The target is cystatin-B from Sparus aurata.

Target sequence: MAASQLLSDISGRTTKYSEDKSVQTTKPKTMDGMPGGWSETSDADKETQWICDQVKSLVQGKTNKIYQEYRAVKYRSQVVAGFNYLFKVCVGGPSYIHVQVYQALPCHGGHLWLSGVQEDKTHDEPLEPISN

Starting nanobody, numbered sequentially along the chain: QVQLVESGGGLVQAGGSLRLSCAASGSIDGIFQLGWYRQAPGKQRELVAAIYSLGYIYYADSVKGRFTISRDNAKNTVYLQMNSLKPGDTAVYYCNLSRLAILGVEDYWGQGTQVTVSS

Here is the predicted structure of the unmutated complex.
Amino acid sequence: MAASQLLSDISGRTTKYSEDKSVQTTKPKTMDGMPGGWSETSDADKETQWICDQVKSLVQGKTNKIYQEYRAVKYRSQVVAGFNYLFKVCVGGPSYIHVQVYQALPCHGGHLWLSGVQEDKTHDEPLEPISN
Amino acid sequence: QVQLVESGGGLVQAGGSLRLSCAASGSIDGIFQLGWYRQAPGKQRELVAAIYSLGYIYYADSVKGRFTISRDNAKNTVYLQMNSLKPGDTAVYYCNLSRLAILGVEDYWGQGTQVTVSS
């Protein structure tokens, strides 16, 4: 499912939306007005690692490699008719890959699709959307 | 295993306000989407507002500027503040939780709460 409808711009994600007692309160980002802008780079967490893990087999098929270490360290996200994710994945020592994933909205099953992989990345190399 | 309990529905005159609440309990880790759908008689259920785990919030065009979704993580409760209500907002409102699962998501639904807006 390709994202055919762009939402208006949503400002970069800065904090979790939350009412807990220890959090700075910030206005949540809305999906309206977000025409496909990518978020700032953030540290991966358990939920984003889960998403990255779901495409590991597809990544290995595309790169013809079996990764012993496969750990998302950074990510960016983009609102489309669903979400795009762009991950920096540690695959052993100084070696990184960038992985782009699409996830459909729950009303369409929340299905995941591997959009692209770039190998031979470095730790500090910026996450840039993968064309094509 | 996941239980969602809605409250706050009722009858209100056009221009009025209601606040819906949904308390989630059970095995609620891995939340991807938490929000509200509605279904009017003879119509398909539609997503009204949602909070995603990444912090993004969605509103349907028909409710933008009038409805506000918010979440209390400590109480595992999501709220829908509905202002400037119109007769077209009359529907059963369902709380929804979608959590991450293999091959997509698992959806959970509340029983629904009726909102009726009189003209």
């Amino acid at each position: 499912m390709a994202a055919s409808q762009l939402l208006s711009d949503i400002s970069g994600r800065t904090t979790k939306y939350s009412e807990d007692k220890s959090v700075q309160t910030t206005k949540p980002k809305t999906m309206d007005g977000m025409p496909g802008g990518w978020s700032e780079t953030s540290d991966a967490d358990k939920e984003t690692q889960w998403i990255c893990d779901q495409v590991k087999s597809l990544v290995q098929g595309k790169t013809n490699k079996i990764y012993q270490e496969y750990r998302a360290v950074k990510y960016r996200s983009q609102v489309v008719a669903g979400f795009n994710y762009l991950f920096k994945v540690c695959v052993g020592g100084p070696s990184y890959i960038h992985v782009q994933v699409y996830q459909a909205l729950p009303c369409h099953g929340g299905h995941l699709w591997l959009s692209g992989v770039q190998e031979d990345k470095t730790h500090d190399e910026p996450l840039e959307p993968i064309s094509n | 295993q996941v239980q969602l309990v809605e409250s706050g529905g009722g009858l209100v005159q056009a221009g009025g306000s209601l606040r819906l609440s949904c308390a989630a309990s059970g095995s609620i880790d891995g939340i991807f989407q938490l929000g509200w759908y509605r279904q009017a008689p003879g119509k398909q259920r539609e997503l009204v507002a949602a909070i995603y785990s990444l912090g993004y919030i969605y509103y349907a065009d028909s409710v933008k500027g009038r409805f506000t979704i918010s979440r209390d993580n400590a109480k595992n409760t999501v709220y829908l503040q509905m202002n400037s209500l119109k007769p077209g907002d009359t529907a059963v409102y369902y709380c929804n939780l979608s959590r991450l699962a293999i091959l997509g998501v698992e959806d959970y639904w509340g029983q629904g709460t009726q909102v009726t807006v009189s003209s």

All structures and binding changes described here were predicted by computation, and none was measured.

The first mutant combined Y52S and Y58R in CDR2. Both tyrosines had rested on target M31, and Y52 also on F83 and L105. The pair was predicted to destabilize the complex. No reliable pose emerged, perhaps because a small polar residue and a charged one covered this nonpolar patch poorly.

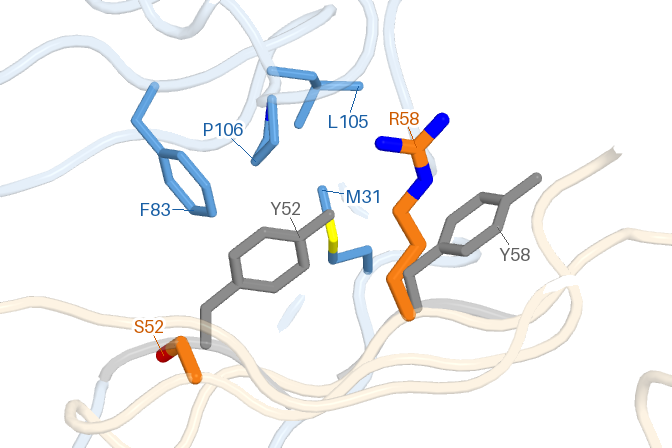
Y52S and Y58R on the parent's pose near target M31, F83 and L105, with old side chains gray, new ones orange and target residues blue. These views use one predicted model apiece and draw its polar contacts as dashes; the discussion ignores those that don't recur across predictions.

F32Y in CDR1 came with Y56D in CDR2. F32 had touched target F83, Q103 and P106, while Y56 had lain against target I10, K29, V79 and F83 and hydrogen-bonded to S77. By the model, this mutant was less likely to bind. Its placement was uncertain. Trading a ring for a charge beside target V79 and F83 seemed the harsher change, but neither was tested alone.

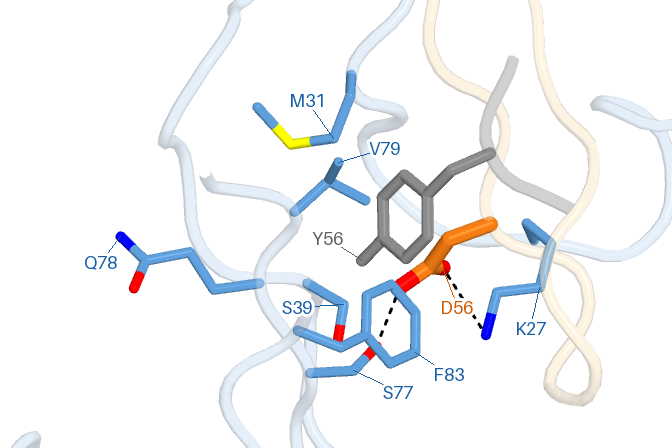
Y56D near target S77, V79 and F83.

Next were I51Y in CDR2 and L100Y in CDR3. Binder I51 had touched target Y17, and L100 the target's helical E47 and W50. The combination was computed to be favorable and became the parent. In a shifted pose, Y51 made no lasting contact, whereas Y100 met target W50, I51, Q54 and Q103, and binder S53 hydrogen-bonded to target Y85. The ring's broader reach was a plausible cause, though Y51 could have contributed indirectly.

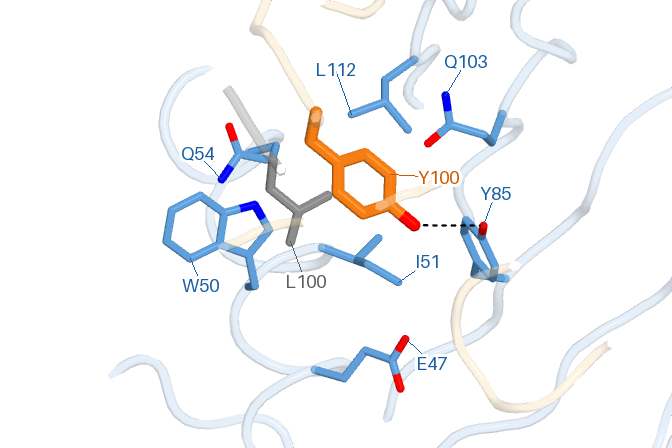
L100Y among target W50, I51, Q54 and Q103.

L54Q in CDR2 was paired with L103N in CDR3. L54 had nestled among target E47, T48, I51, Y75 and Y85, with a backbone hydrogen bond to E47, and L103 had bonded through its backbone to target H111. Predicted binding was essentially unchanged, and the parent stayed. The pose moved, leaving the new glutamine on target Y85 alone, while N103 kept the bond, which needed no particular side chain. The contacts did not explain why the lost packing cost so little.

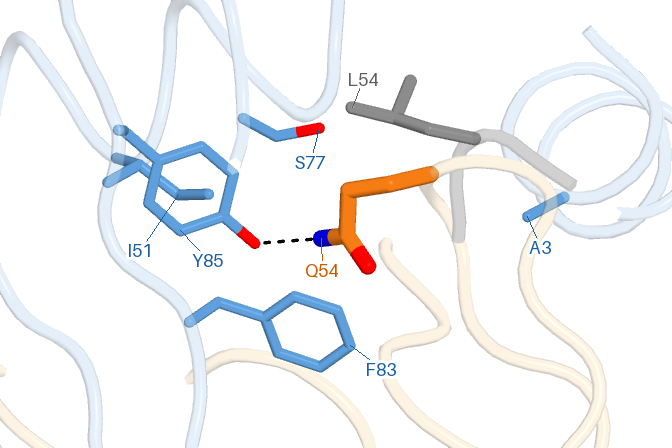
L54Q near target I51, F83 and Y85, with the parent laid onto the new pose.

Another mutant carried Y59D in CDR2 and G104T in CDR3. Y59 had no regular target partner, and G104 had only grazed target G109, G110 and H111. Together they were predicted to stabilize the complex, and both were kept. D59 remained out of contact, but T104 hydrogen-bonded to the backbone of target G109 and leaned on H111. As the pose shifted, binder L103 reached target V55 and L58 and paired backbones with L112. The threonine may have anchored CDR3, although its effect was not isolated.

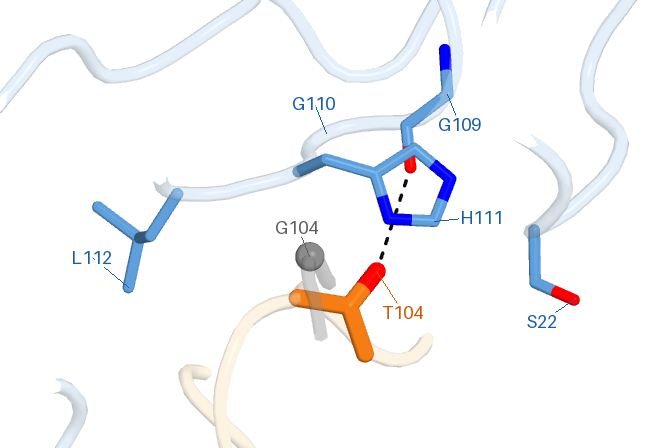
G104T beside target G109, G110 and H111, with the parent laid onto the new pose.

Y100L and T104G restored two starting residues. Y100 had lain on target I51 and Q54, and T104 had held target G109 and H111. The reversal was computed to be strongly unfavorable. L100 touched only target W50, G104 scarcely reached the target loop, and binder S53 and L54 lost target E47. Weakening CDR3's hold apparently disturbed CDR2 as well.

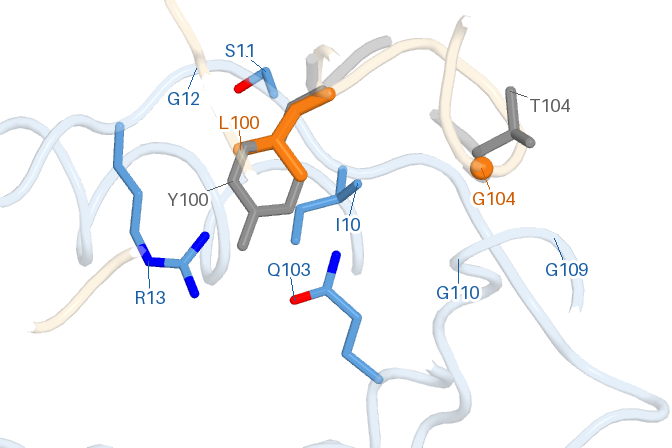
Y100L and T104G with target Q103, G109 and G110, the parent laid onto the new pose.

I31Y in CDR1 accompanied Y52D. I31 had brushed target E47, and Y52 had covered target F83 and L105. The model made this mutant much less likely to bind. It found no dependable pose. A carboxylate would be costly to bury against those hydrophobic residues, though the added bulk at binder position 31 may also have mattered.

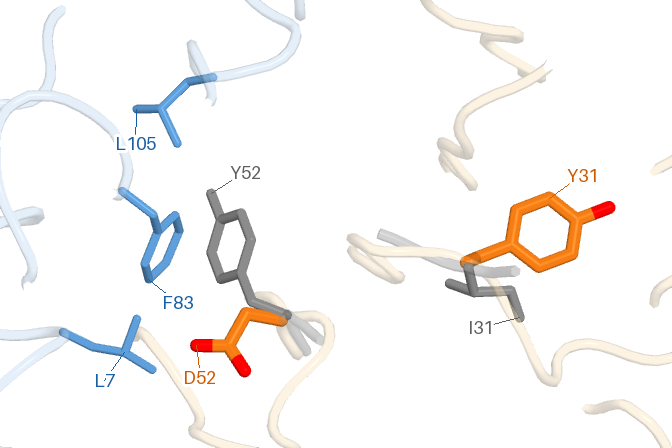
I31Y and Y52D on the parent's pose, with target L7, F83 and L105.

Y100S alone removed the ring lying on target I51 and Q54. It was predicted to destabilize the complex severely. The binder could not be placed with confidence, suggesting that a hydroxyl could not substitute for the tyrosine's broad surface.

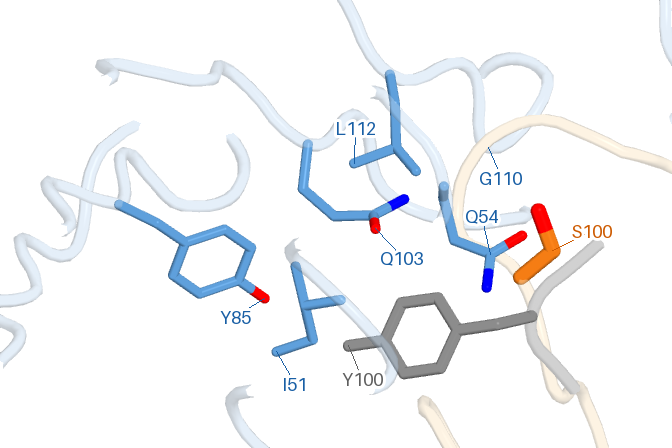
Y100S on the parent's pose near target I51, Q54 and Q103.

D29S in CDR1 was joined by S53L in CDR2. D29 had touched target W50, and S53 target E47. The computed effect was highly unfavorable. No convincing pose remained. Leucine may have crowded the acidic target residue, but the loss of binder D29 could not be excluded as the cause.

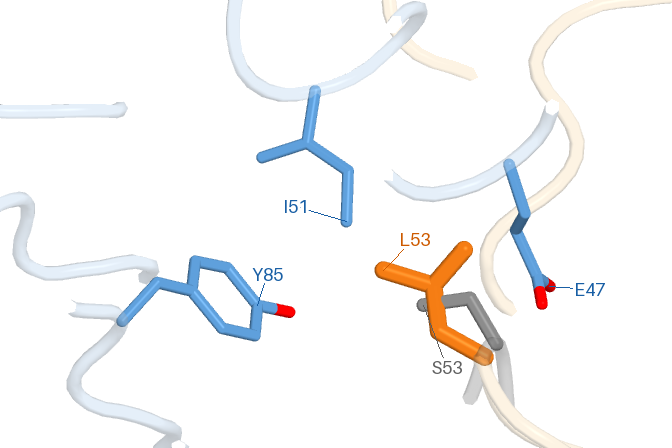
S53L on the parent's pose near target E47, I51 and Y85.

Y52R was combined with D107G in CDR3. Y52 had sat on target F83 and L105, while D107 had hardly touched target P106. Binding became far less likely, by the model. The pose was unresolved, consistent with a charge fitting the nonpolar patch badly, though glycine might also have loosened CDR3.

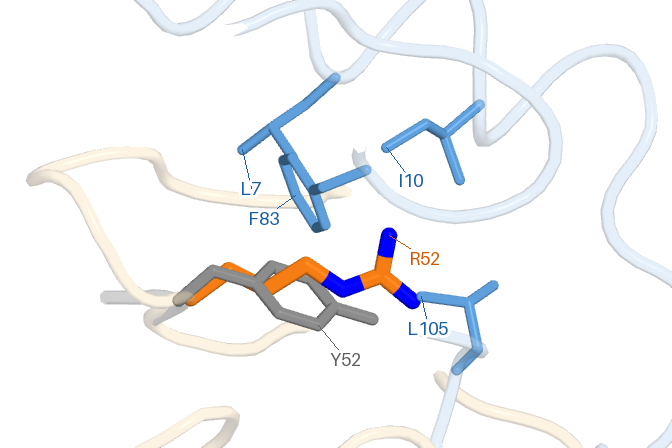
Y52R on the parent's pose near target F83 and L105.

Y100I put a branched aliphatic side chain where the ring had met target I51 and Q54. The change was computed to be unfavorable. Isoleucine still reached both, plus target Q103, but the pose moved, parting binder L103 from target V55 and breaking the backbone bond between binder V105 and target G110. Hydrophobicity alone seemed insufficient, and the ring's shape may have helped seat the loop.

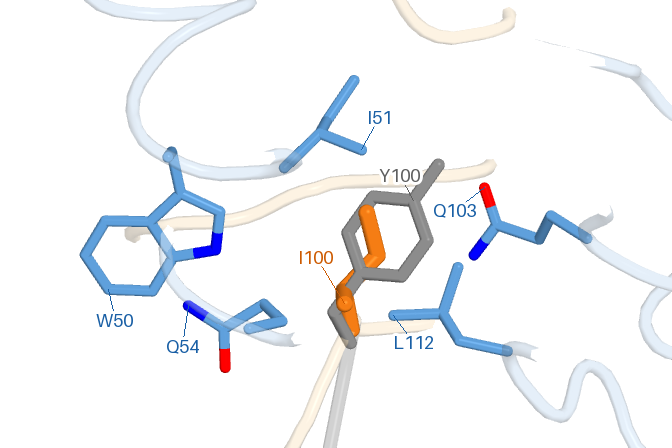
Y100I among target I51, Q54 and Q103, with the parent laid onto the new pose.

G55I added a side chain at a CDR2 position that had no consistent target contact. The prediction was a large destabilization of the complex. No trustworthy pose was found. Contacts offered no explanation, but the turn may have needed glycine's backbone freedom or small size.

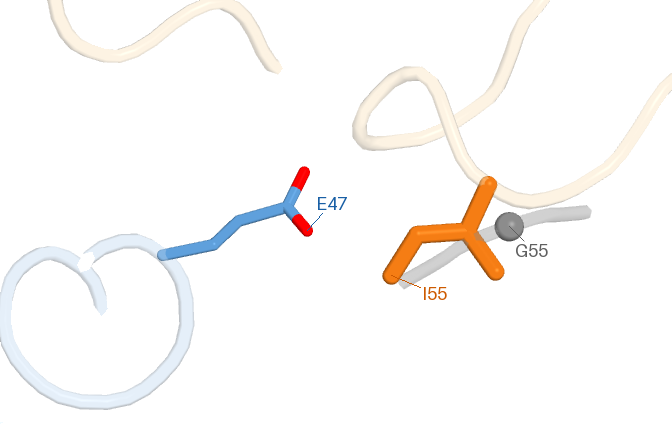
G55I on the parent's pose near target E47.

I102G removed a CDR3 side chain from a residue whose backbone had hydrogen-bonded to target Q54. This was computed to be strongly favorable, and the mutant became the parent. G102 retained that bond. In the adjusted pose, binder Y100 gained a hydrogen bond to target Q103, while binder V105 lost its backbone bond to target G110. That exchange hardly accounted for so large a gain, and glycine may have let the loop settle with less strain.

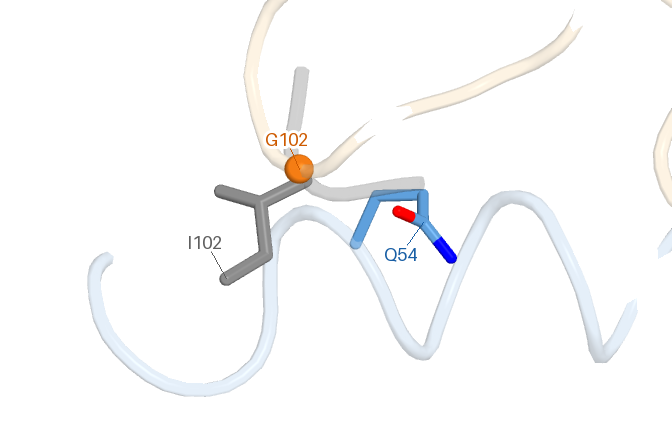
I102G beside target Q54.

L54G was made alongside V105F in CDR3. L54 had packed among target E47, I51, Y75 and Y85, its backbone bonded to K29 and E47, and V105 had touched target P106 and G110. By the model, the mutant was much less likely to bind. G54 made only glancing contact. F105 added target G109, but binder T104 lost its bond there, and a new salt bridge from binder D29 to target K46 did not compensate. Both an emptied pocket and a crowded CDR3 were plausible causes.

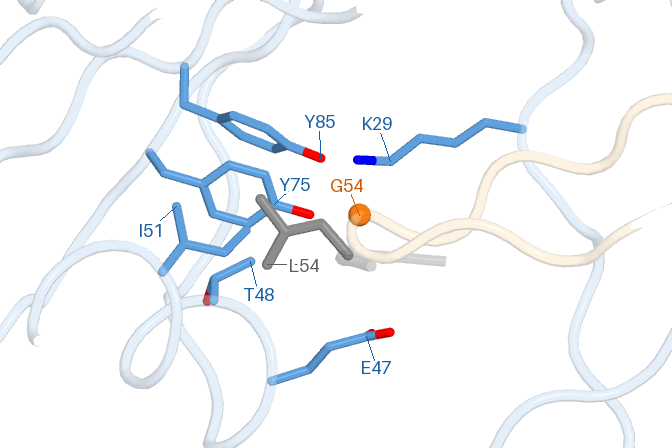
L54G near target E47, I51, Y75 and Y85.

Y52R was then made alone, replacing the ring on target M31, F83 and L105. It was predicted to destabilize the complex. Arginine kept only target F83, and the shifted binder's S98 and V105 left target P106. This supported a preference for a flat, uncharged side chain here.

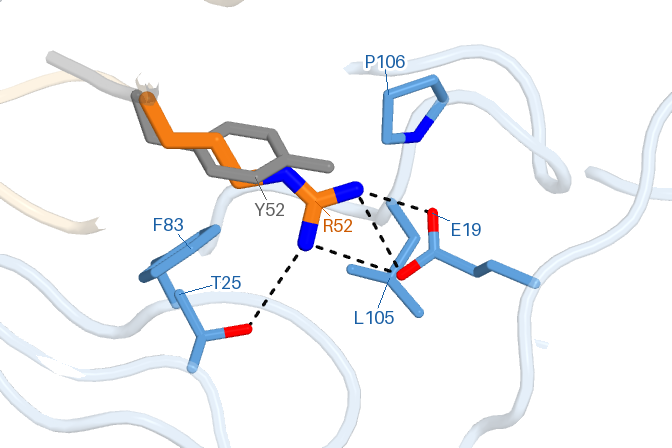
Y52R near target F83, L105 and P106, with the parent laid onto the new pose.

L54R came with T104H. L54 had occupied the pocket by target I51, Y75 and Y85, and T104 had bonded to target G109. The pair was computed to be very unfavorable. R54 hydrogen-bonded to target Y75 and S77 but left I51, while binder Y56 lost target S77. H104 touched target H111 without bonding to G109. The new polar contacts apparently did not repay those they displaced.

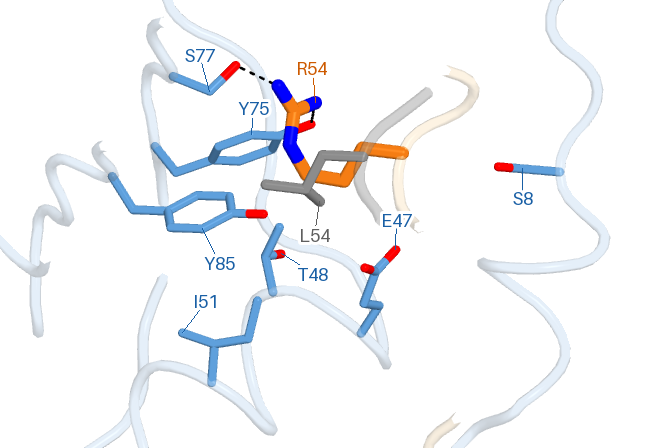
L54R among target I51, Y75, S77 and Y85.

S53D was paired with L103P. S53 had adjoined target E47, while L103 had packed against target V55 and L58 and paired backbones with L112. A major destabilization of the complex was predicted. The model gave no firm pose. Aspartate could have been repelled by target E47, and proline, lacking an amide hydrogen, could have broken the backbone pairing.

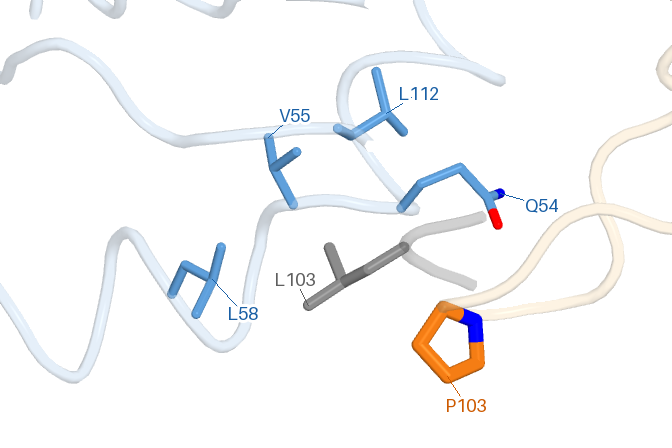
L103P on the parent's pose near target V55, L58 and L112.

Y100T and T104V were made together. Y100 had contacted target W50, I51, Q54 and L112 and hydrogen-bonded to Q103, and T104 had bonded to target G109. The model rated this mutant less likely to bind. T100 kept most of those partners but lost target Q54, and V104 only skimmed target G110 and H111. Since valine resembles threonine without its hydroxyl, the missing bond may have mattered alongside the missing ring.

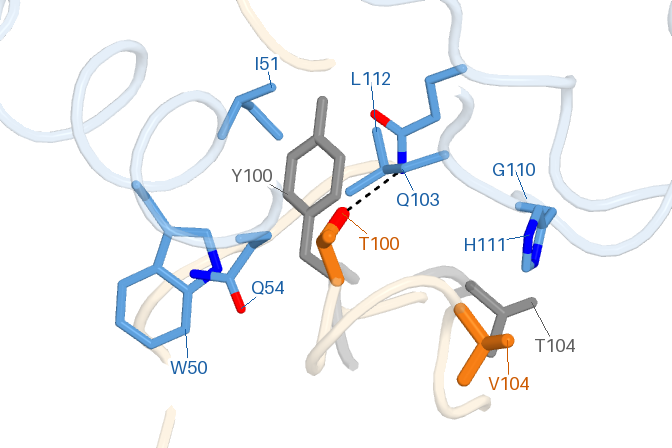
Y100T and T104V with target Q54, Q103, G110 and H111.

The best design carried I51Y, Y59D, L100Y, I102G and G104T. It had a confidently modelled interface and was predicted to be far more likely to bind than the starting nanobody.

Final sequence: QVQLVESGGGLVQAGGSLRLSCAASGSIDGIFQLGWYRQAPGKQRELVAAYYSLGYIYDADSVKGRFTISRDNAKNTVYLQMNSLKPGDTAVYYCNLSRYAGLTVEDYWGQGTQVTVSS

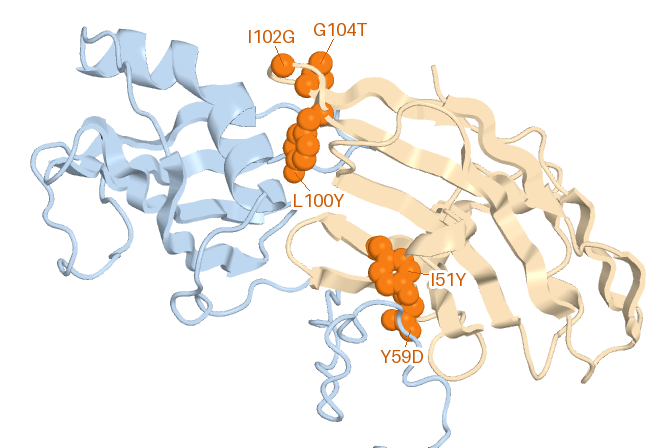
The final complex, with the target pale blue, the binder pale orange and side chains that differ from the start as orange spheres.

The predictions favor aromatic cover of the target's nonpolar patch around M31, V79, F83, L105 and P106, supplied by binder F32, Y52, Y56 and Y58, with I57 pairing backbones with target K29 and M31. Against the target helix they favor tyrosine at binder position 100, spanning target W50, I51 and Q54 and bonding to Q103, followed by glycine at binder position 102. Binder L103 suited target V55 and L58 while pairing backbones with L112, and T104 offered a small hydroxyl side chain to target G109. Leucine at binder position 54 fitted between target I51, Y75 and Y85, though glutamine was tolerated in one paired mutant.

The clearest things to avoid, by the model, are arginine at binder position 52, smaller nonaromatic residues at 100 and bulk at 55. Paired changes also argued, less directly, against charge at binder positions 53, 54 and 56, proline at 103 and replacing the threonine at 104.